Student: The target is a multidrug transporter from Nitrospira sp., or possibly one domain of it: MPKNIVVLIREDPQKSHRASEAIRIALGLSTGPNPLKIILIGHAKYLVTEEAYDLPDGEMLEKYLPVIQNLNIPVLLDREFQEKMSYDSEFSLQKLSNVEMAGIVADADRVLVF

The starting binder is a nanobody: QVQLQESGGGLVQAGGSLRLSCAVSGSILSIGGVDWYRQAPGKQRELVASLTDDGGTNYADSVKGRFTITRDNAKNTVYLQMNSLKPEDTAVYYCHALISAISSPGVDEYYWGQGTQVTVSS

Co-folded model of the target and the binder:
Amino acid sequence: MPKNIVVLIREDPQKSHRASEAIRIALGLSTGPNPLKIILIGHAKYLVTEEAYDLPDGEMLEKYLPVIQNLNIPVLLDREFQEKMSYDSEFSLQKLSNVEMAGIVADADRVLVF
Amino acid sequence: QVQLQESGGGLVQAGGSLRLSCAVSGSILSIGGVDWYRQAPGKQRELVASLTDDGGTNYADSVKGRFTITRDNAKNTVYLQMNSLKPEDTAVYYCHALISAISSPGVDEYYWGQGTQVTVSS
């Protein structure tokens, strides 16, 4: 049976390579039979902004982010982190409350946190 | 291999107390946030208590003031002290913990325990 996989990213891509690494790993997982969702918490949401390619790992992200867009991998954003961000509309974005996100994490078969 | 095992459940009369334990085994670097959930027959699993990495706690309204979550990092064990138990607390209790495993540095993962039955008789 396919397993539901969540990749949760909470590292700030302005300060750490781990957020970009998580995107690469998520793409690797997406080639398998298992459904995948990506959760972005706090400043990790910079990954799906119009300015994502200006991040320190922008060159790497240019390879990976368009694939996430083209595969329509669900990207779930925390609603409660208020910040002015210009999200890139090519992503499949959904804003969720903390309660909704906790439910998705609890129901997943695997949750990897970056 | 990381494993979580709950213990300390059982049958207790209303008004009584139990202490649940969630022991984490395997080659781990650290335990991050830990949650306790419960599931009664025919109901959805519900969050009961949370303990964050930095020591913050949160409780469901139905248990606030009666339940206390704590941890012992030296033993890799998390506890749920349950006082003033009510028949409505009857459920299978599960721990859900964020674990940093030695085999996967830089990637933490959530794990579920197997559950322990708590039955509160009137």

Where do they meet?

Tutor: Mainly along the target's R110 to F114 strand and the helical stretch holding V105, A106 and D107. The binder's CDR3 pairs backbone to backbone with that strand, while its framework residues Y37, R45 and W112 meet the helix. Numbering is sequential along each chain, not an antibody scheme. All structures and binding effects here come from prediction rather than laboratory measurement. We compare each mutant with the reference, the best design so far.

Student: In CDR3, H96 grazes the target's V105 and A106, and V107 packs against its L112 and F114. Is H96Y/V107R predicted to improve on the starting design?

Tutor: No, it is a large step backward, with no reliable docked arrangement. A charge beside hydrophobic residues could be responsible, as could the bulkier tyrosine.

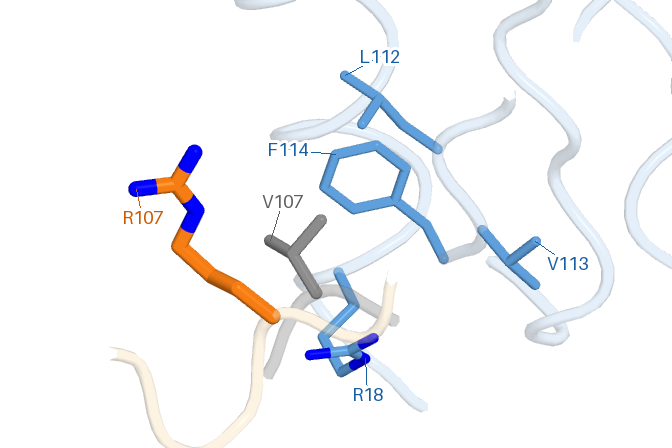
V107R, overlaid on the reference pose, near target R18, L112, V113 and F114, with old side chains gray, new ones orange and target residues blue. In every panel, a dashed line is a polar contact in that particular model; only those that persist from model to model count as bonds in the text.

Student: The binder's D108 makes a backbone hydrogen bond with target V113. What is the net effect of D108M?

Tutor: A large predicted loss, and the binder finds no convincing position. Methionine has the same backbone groups, so the side chain probably matters too.

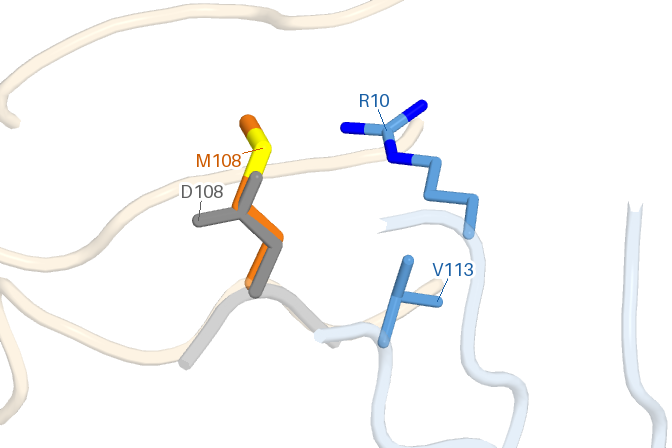
D108M with target R10 and V113.

Student: D53, in CDR2, only brushes target R10. Would you expect D53E to destabilise the complex?

Tutor: No, the complex is likely stabilised. E53 forms a salt bridge with R10, presumably because its extra methylene brings the carboxylate within reach. This mutant becomes the reference.

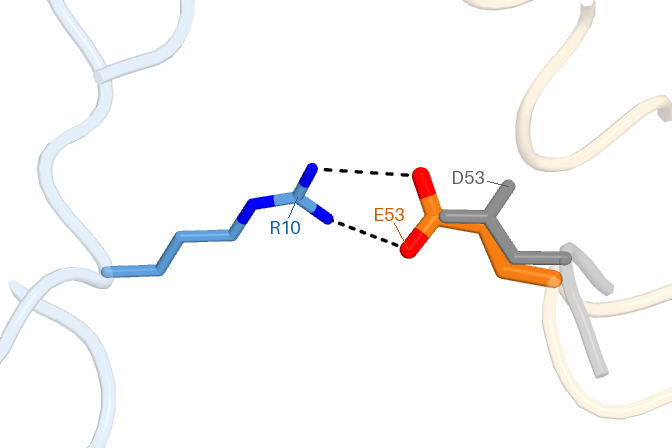
D53E with target R10.

Student: L29, in CDR1, has no lasting target contact, while V107 rests on target L112 and F114. Would L29R/V107P tighten or loosen the grip?

Tutor: Tighten it, by prediction, and both mutations are carried forward. The binder's R29 makes no lasting contact either, and P107 covers the same two residues. Proline might steady the loop, but neither mutation can be credited alone.

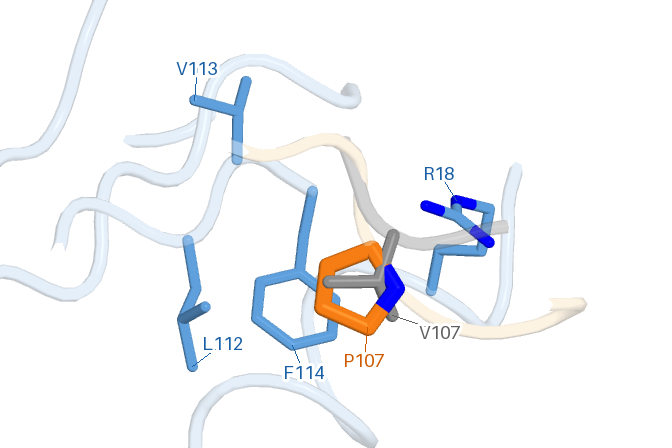
V107P with target R18, L112, V113 and F114.

Student: Back to D108 and its backbone bond to target V113. Does D108L do anything to binding?

Tutor: Yes, it is predicted to weaken it. The bond survives, so the contacts don't explain the drop. Aspartate may suit the surroundings better, with the positive target R10 nearby.

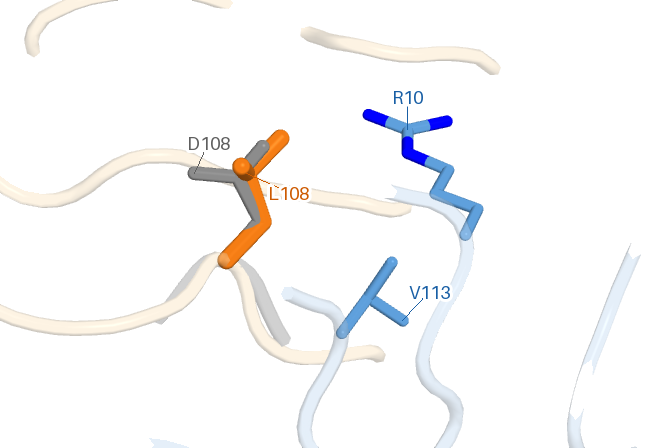
D108L with target R10 and V113.

Student: In this reference, CDR3's G106 has no persistent contact, while E109 forms a salt bridge with target R110 and lies against L112. Is G106Q/E109A a predicted improvement?

Tutor: No, a big step backward. The binder's Q106 gains nothing, and A109 only skims target V111 and L112. The missing salt bridge is a plausible cause, though losing glycine's flexibility may contribute.

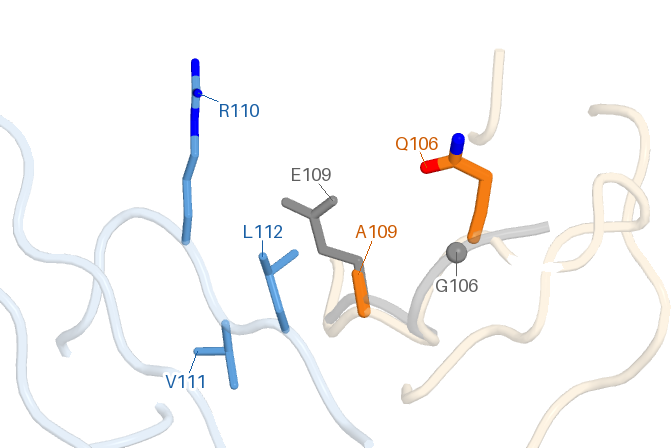
G106Q/E109A with target R110, V111 and L112.

Student: What net effect does D108Y have, at the residue whose backbone bonds to target V113?

Tutor: A heavy loss in predicted binding, with no dependable binding geometry. Like methionine and leucine, tyrosine removes the charge and adds bulk, and either change could hurt.

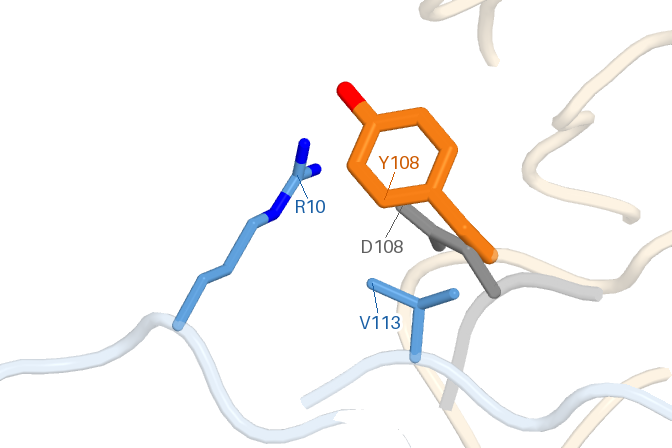
D108Y, overlaid on the reference pose, with target R10 and V113.

Student: P107 sits on target L112 and F114. Would you expect P107I to destabilise the complex?

Tutor: No, stability likely stays about the same. Isoleucine packs on the same pair, although the binder's H96 loses its packing on target V105. Another compact nonpolar residue can apparently serve here. The reference keeps proline.

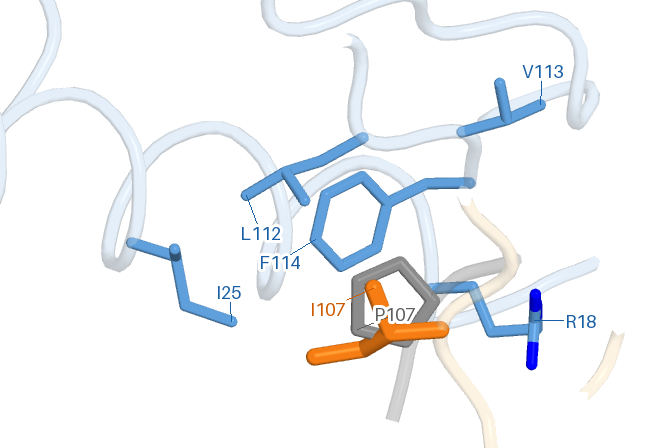
P107I with target R18, I25, L112, V113 and F114.

Student: G33, in CDR1, makes no consistent contact with the target. Would G33P tighten or loosen the grip?

Tutor: The prediction is a tighter grip, making this the new reference. P33 makes no consistent contact either, so the interface offers no direct explanation. Replacing flexible glycine with proline may help hold the loop in a useful shape.

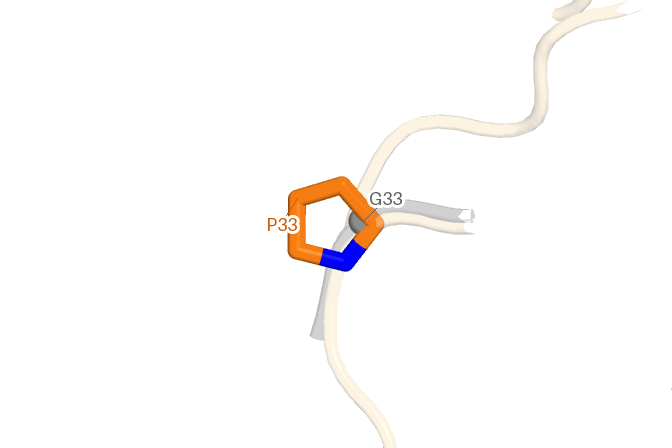
G33P, with no target residue close enough to be drawn.

Student: E109 pairs with target R110 and leans on L112. Does E109Q affect binding at all?

Tutor: Yes, predicted binding weakens sharply. Q109 merely grazes target V111. The binder's Y110 and W112 lose their hydrogen bonds to the backbone of target V111 and A106, respectively, though its Y37 gains one to the backbone of target A102. Glutamine is nearly glutamate's shape, so the charge probably anchors this stretch.

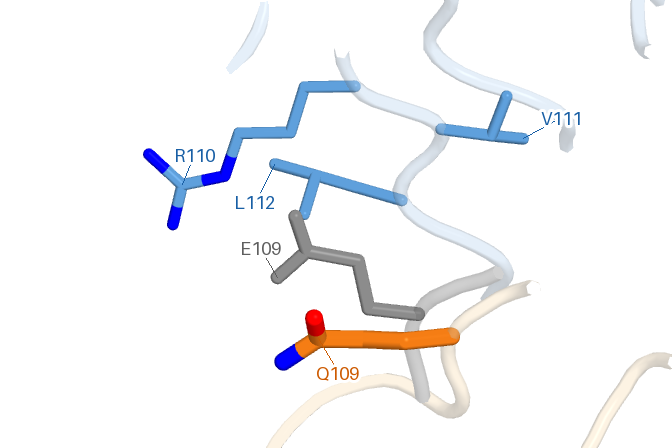
E109Q with target R110, V111 and L112.

Student: E53 has its salt bridge to target R10, and L98, in CDR3, packs against target V113. Is E53L/L98M expected to beat the reference?

Tutor: No, it falls far behind. L53 hardly reaches R10, while M98 packs against both R10 and V113, and the binder's H96 picks up target A106. The added packing apparently cannot replace the salt bridge, though both mutations may carry a cost.

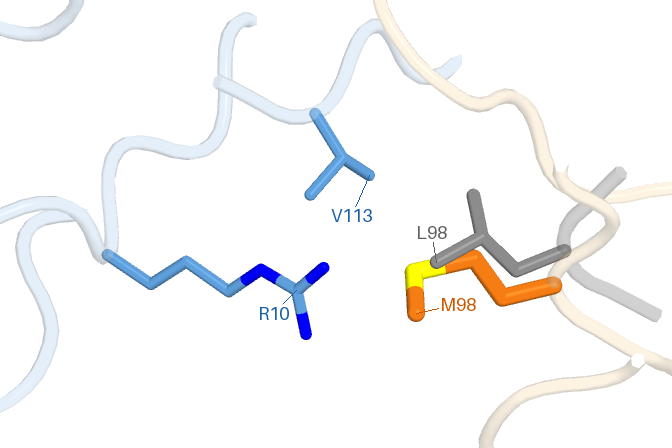
L98M with target R10 and V113.

Student: P107 now lies across target L112, V113 and F114, and D108 bonds to the backbone of V113. What is the net effect of P107L/D108M?

Tutor: A large computed loss, with no trustworthy placement of the binder. D108M did much the same alone in an earlier reference, so this says little about leucine at 107.

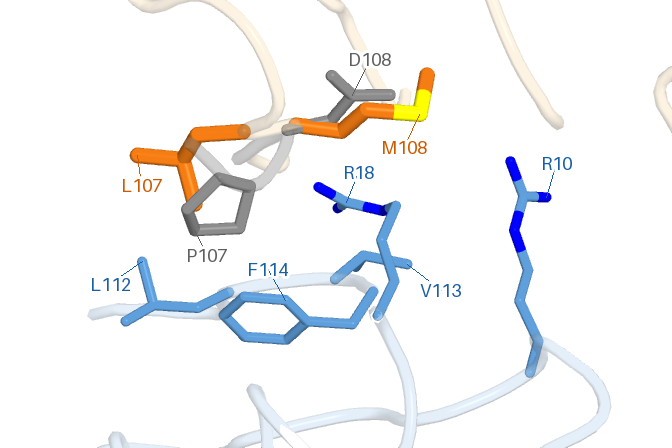
P107L/D108M with target R10, R18, L112, V113 and F114.

Student: H96 rests against target V105, and L98 against target V113. Would you expect H96Y/L98A to destabilise the complex?

Tutor: Yes, it is likely much less stable, and no clear binding mode emerges. Tyrosine may crowd the helix, or alanine may leave a gap over V113. Both mutants containing H96Y fare badly, but neither isolates it.

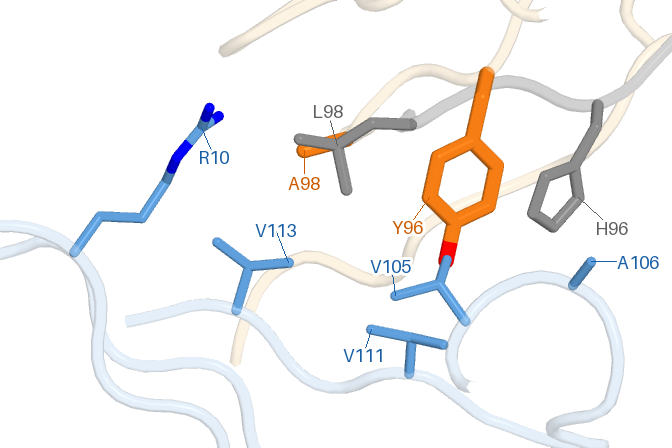
H96Y/L98A with target R10, V105, A106, V111 and V113.

Student: The binder's Y110 packs against target V105, V111 and V113, and its backbone bonds to V111. Would Y110R tighten or loosen the grip?

Tutor: Loosen it greatly, according to the prediction. Arginine keeps the backbone bond and the packing on V105 and V111 but loses V113, and the binder's W112 loses its hydrogen bond to target A106. These valines probably suit a broad aromatic ring better than a flexible, charged chain.

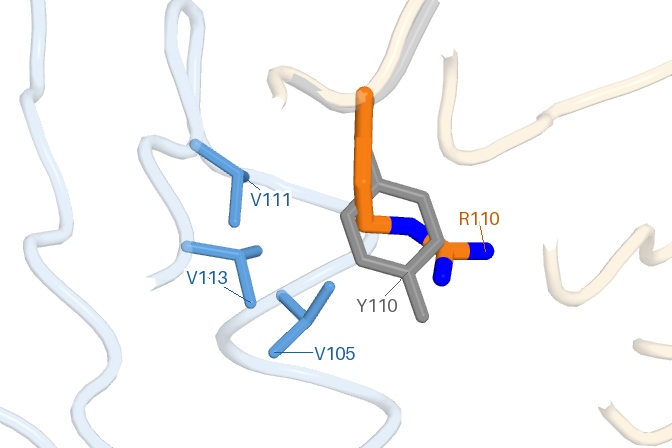
Y110R with target V105, V111 and V113.

Student: Does P107K, at the proline covering target L112, V113 and F114, do anything to binding?

Tutor: Yes, it is expected to weaken it severely. Lysine keeps only F114, and a new salt bridge between the binder's D108 and target R10 does not compensate. Since isoleucine is tolerated, lost hydrophobic packing and the added charge seem likelier causes than losing proline's rigidity.

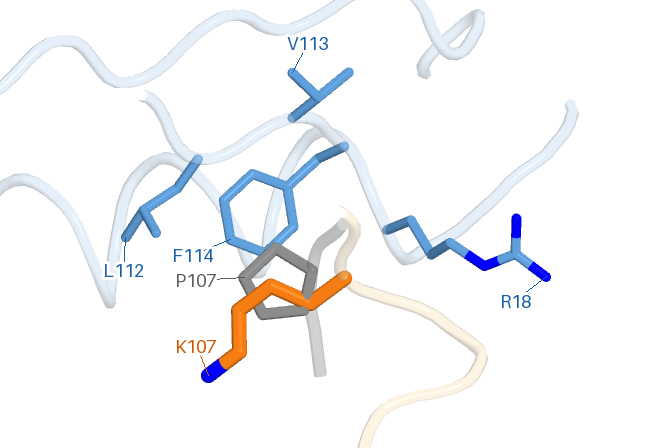
P107K with target R18, L112, V113 and F114.

Student: Is L98M alone, at the leucine touching target V113, predicted to improve on the reference?

Tutor: No, it is a step backward. Methionine touches R10 as well as V113, so extra contact is no guarantee, and leucine may simply fit better. The loss is smaller than with E53L/L98M, which supports a role for the E53 salt bridge.

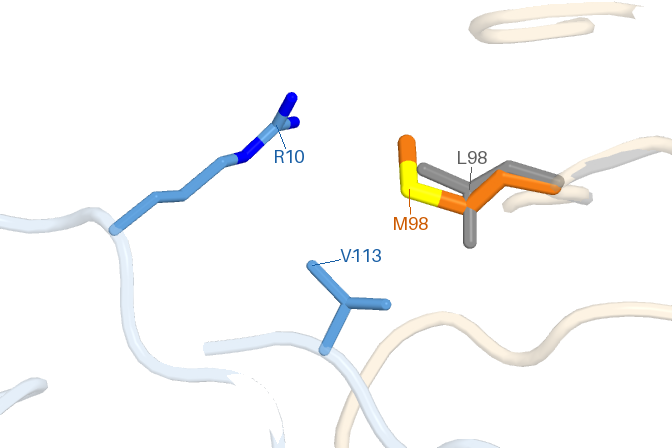
L98M with target R10 and V113.

Student: What is the net effect of E109I, given the glutamate's salt bridge to target R110 and its packing on L112?

Tutor: A large net loss in modelled binding. Isoleucine keeps the L112 packing, but the salt bridge goes, as does the backbone bond between binder Y110 and target V111. The binder's D108 gains a salt bridge to target R10, again without rescue. As with alanine and glutamine, the missing negative charge is the likely problem.

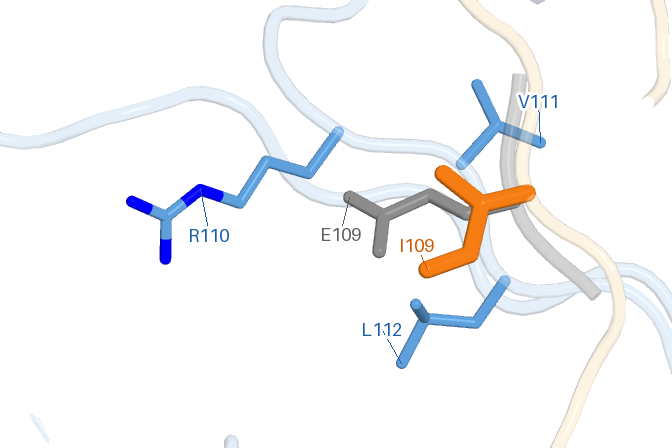
E109I with target R110, V111 and L112.

Student: P105, in CDR3, lightly touches target R18, and D108 has its backbone bond to target V113. Would you expect P105A/D108L to destabilise the complex?

Tutor: Yes, it is likely destabilised. The binder's A105 has no stable contact, while L108 keeps the backbone bond. D108L alone was also a setback in an earlier reference, so it may account for this one.

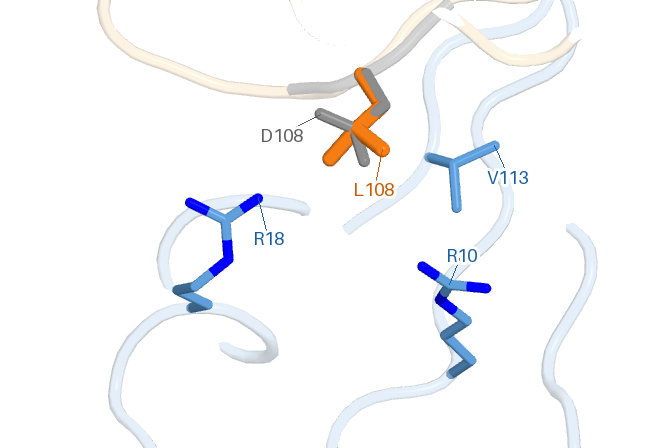
D108L with target R10, R18 and V113.

Student: Which design comes out best overall?

Tutor: The one carrying L29R/G33P/D53E/V107P. It is predicted to bind far better than the starting design, with moderate confidence in the modelled interface.

Its sequence is: QVQLQESGGGLVQAGGSLRLSCAVSGSIRSIGPVDWYRQAPGKQRELVASLTEDGGTNYADSVKGRFTITRDNAKNTVYLQMNSLKPEDTAVYYCHALISAISSPGPDEYYWGQGTQVTVSS

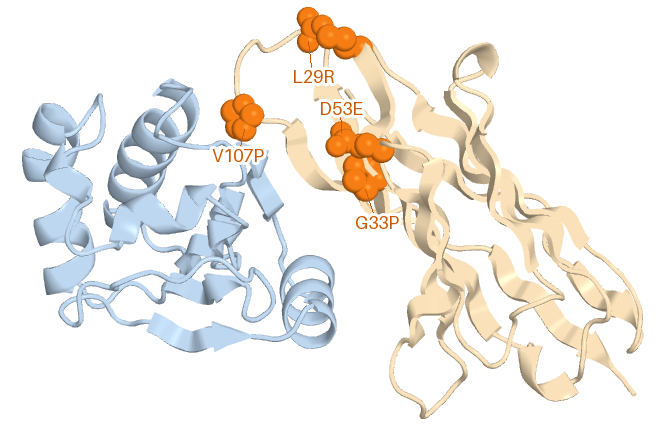
The whole final complex, with the target pale blue, the binder pale orange and the side chains that differ from the start as orange spheres.

Student: So what does this target want from a binder?

Tutor: The predictions favor a CDR3 paired with the target's strand, through backbone bonds from binder D108 to target V113 and from binder Y110 to target V111. Nonpolar side chains cover the neighbouring surface: proline or isoleucine at binder 107 over target L112 and F114, leucine at 98 over target V113, and tyrosine at 110 across the target's valines. At the helix, binder H96 meets target V105, Y37 and W112 meet target A106, and R45 pairs with target D107.

They also favor acids facing the target's arginines, with glutamate at binder 109 for R110 and at binder 53 for R10. Proline at binder 33 appears to help indirectly. They argue against neutralising binder E109, putting positive charge at binder 107 or 110, and replacing binder D108 with a bulky uncharged residue, even where its backbone bond survives.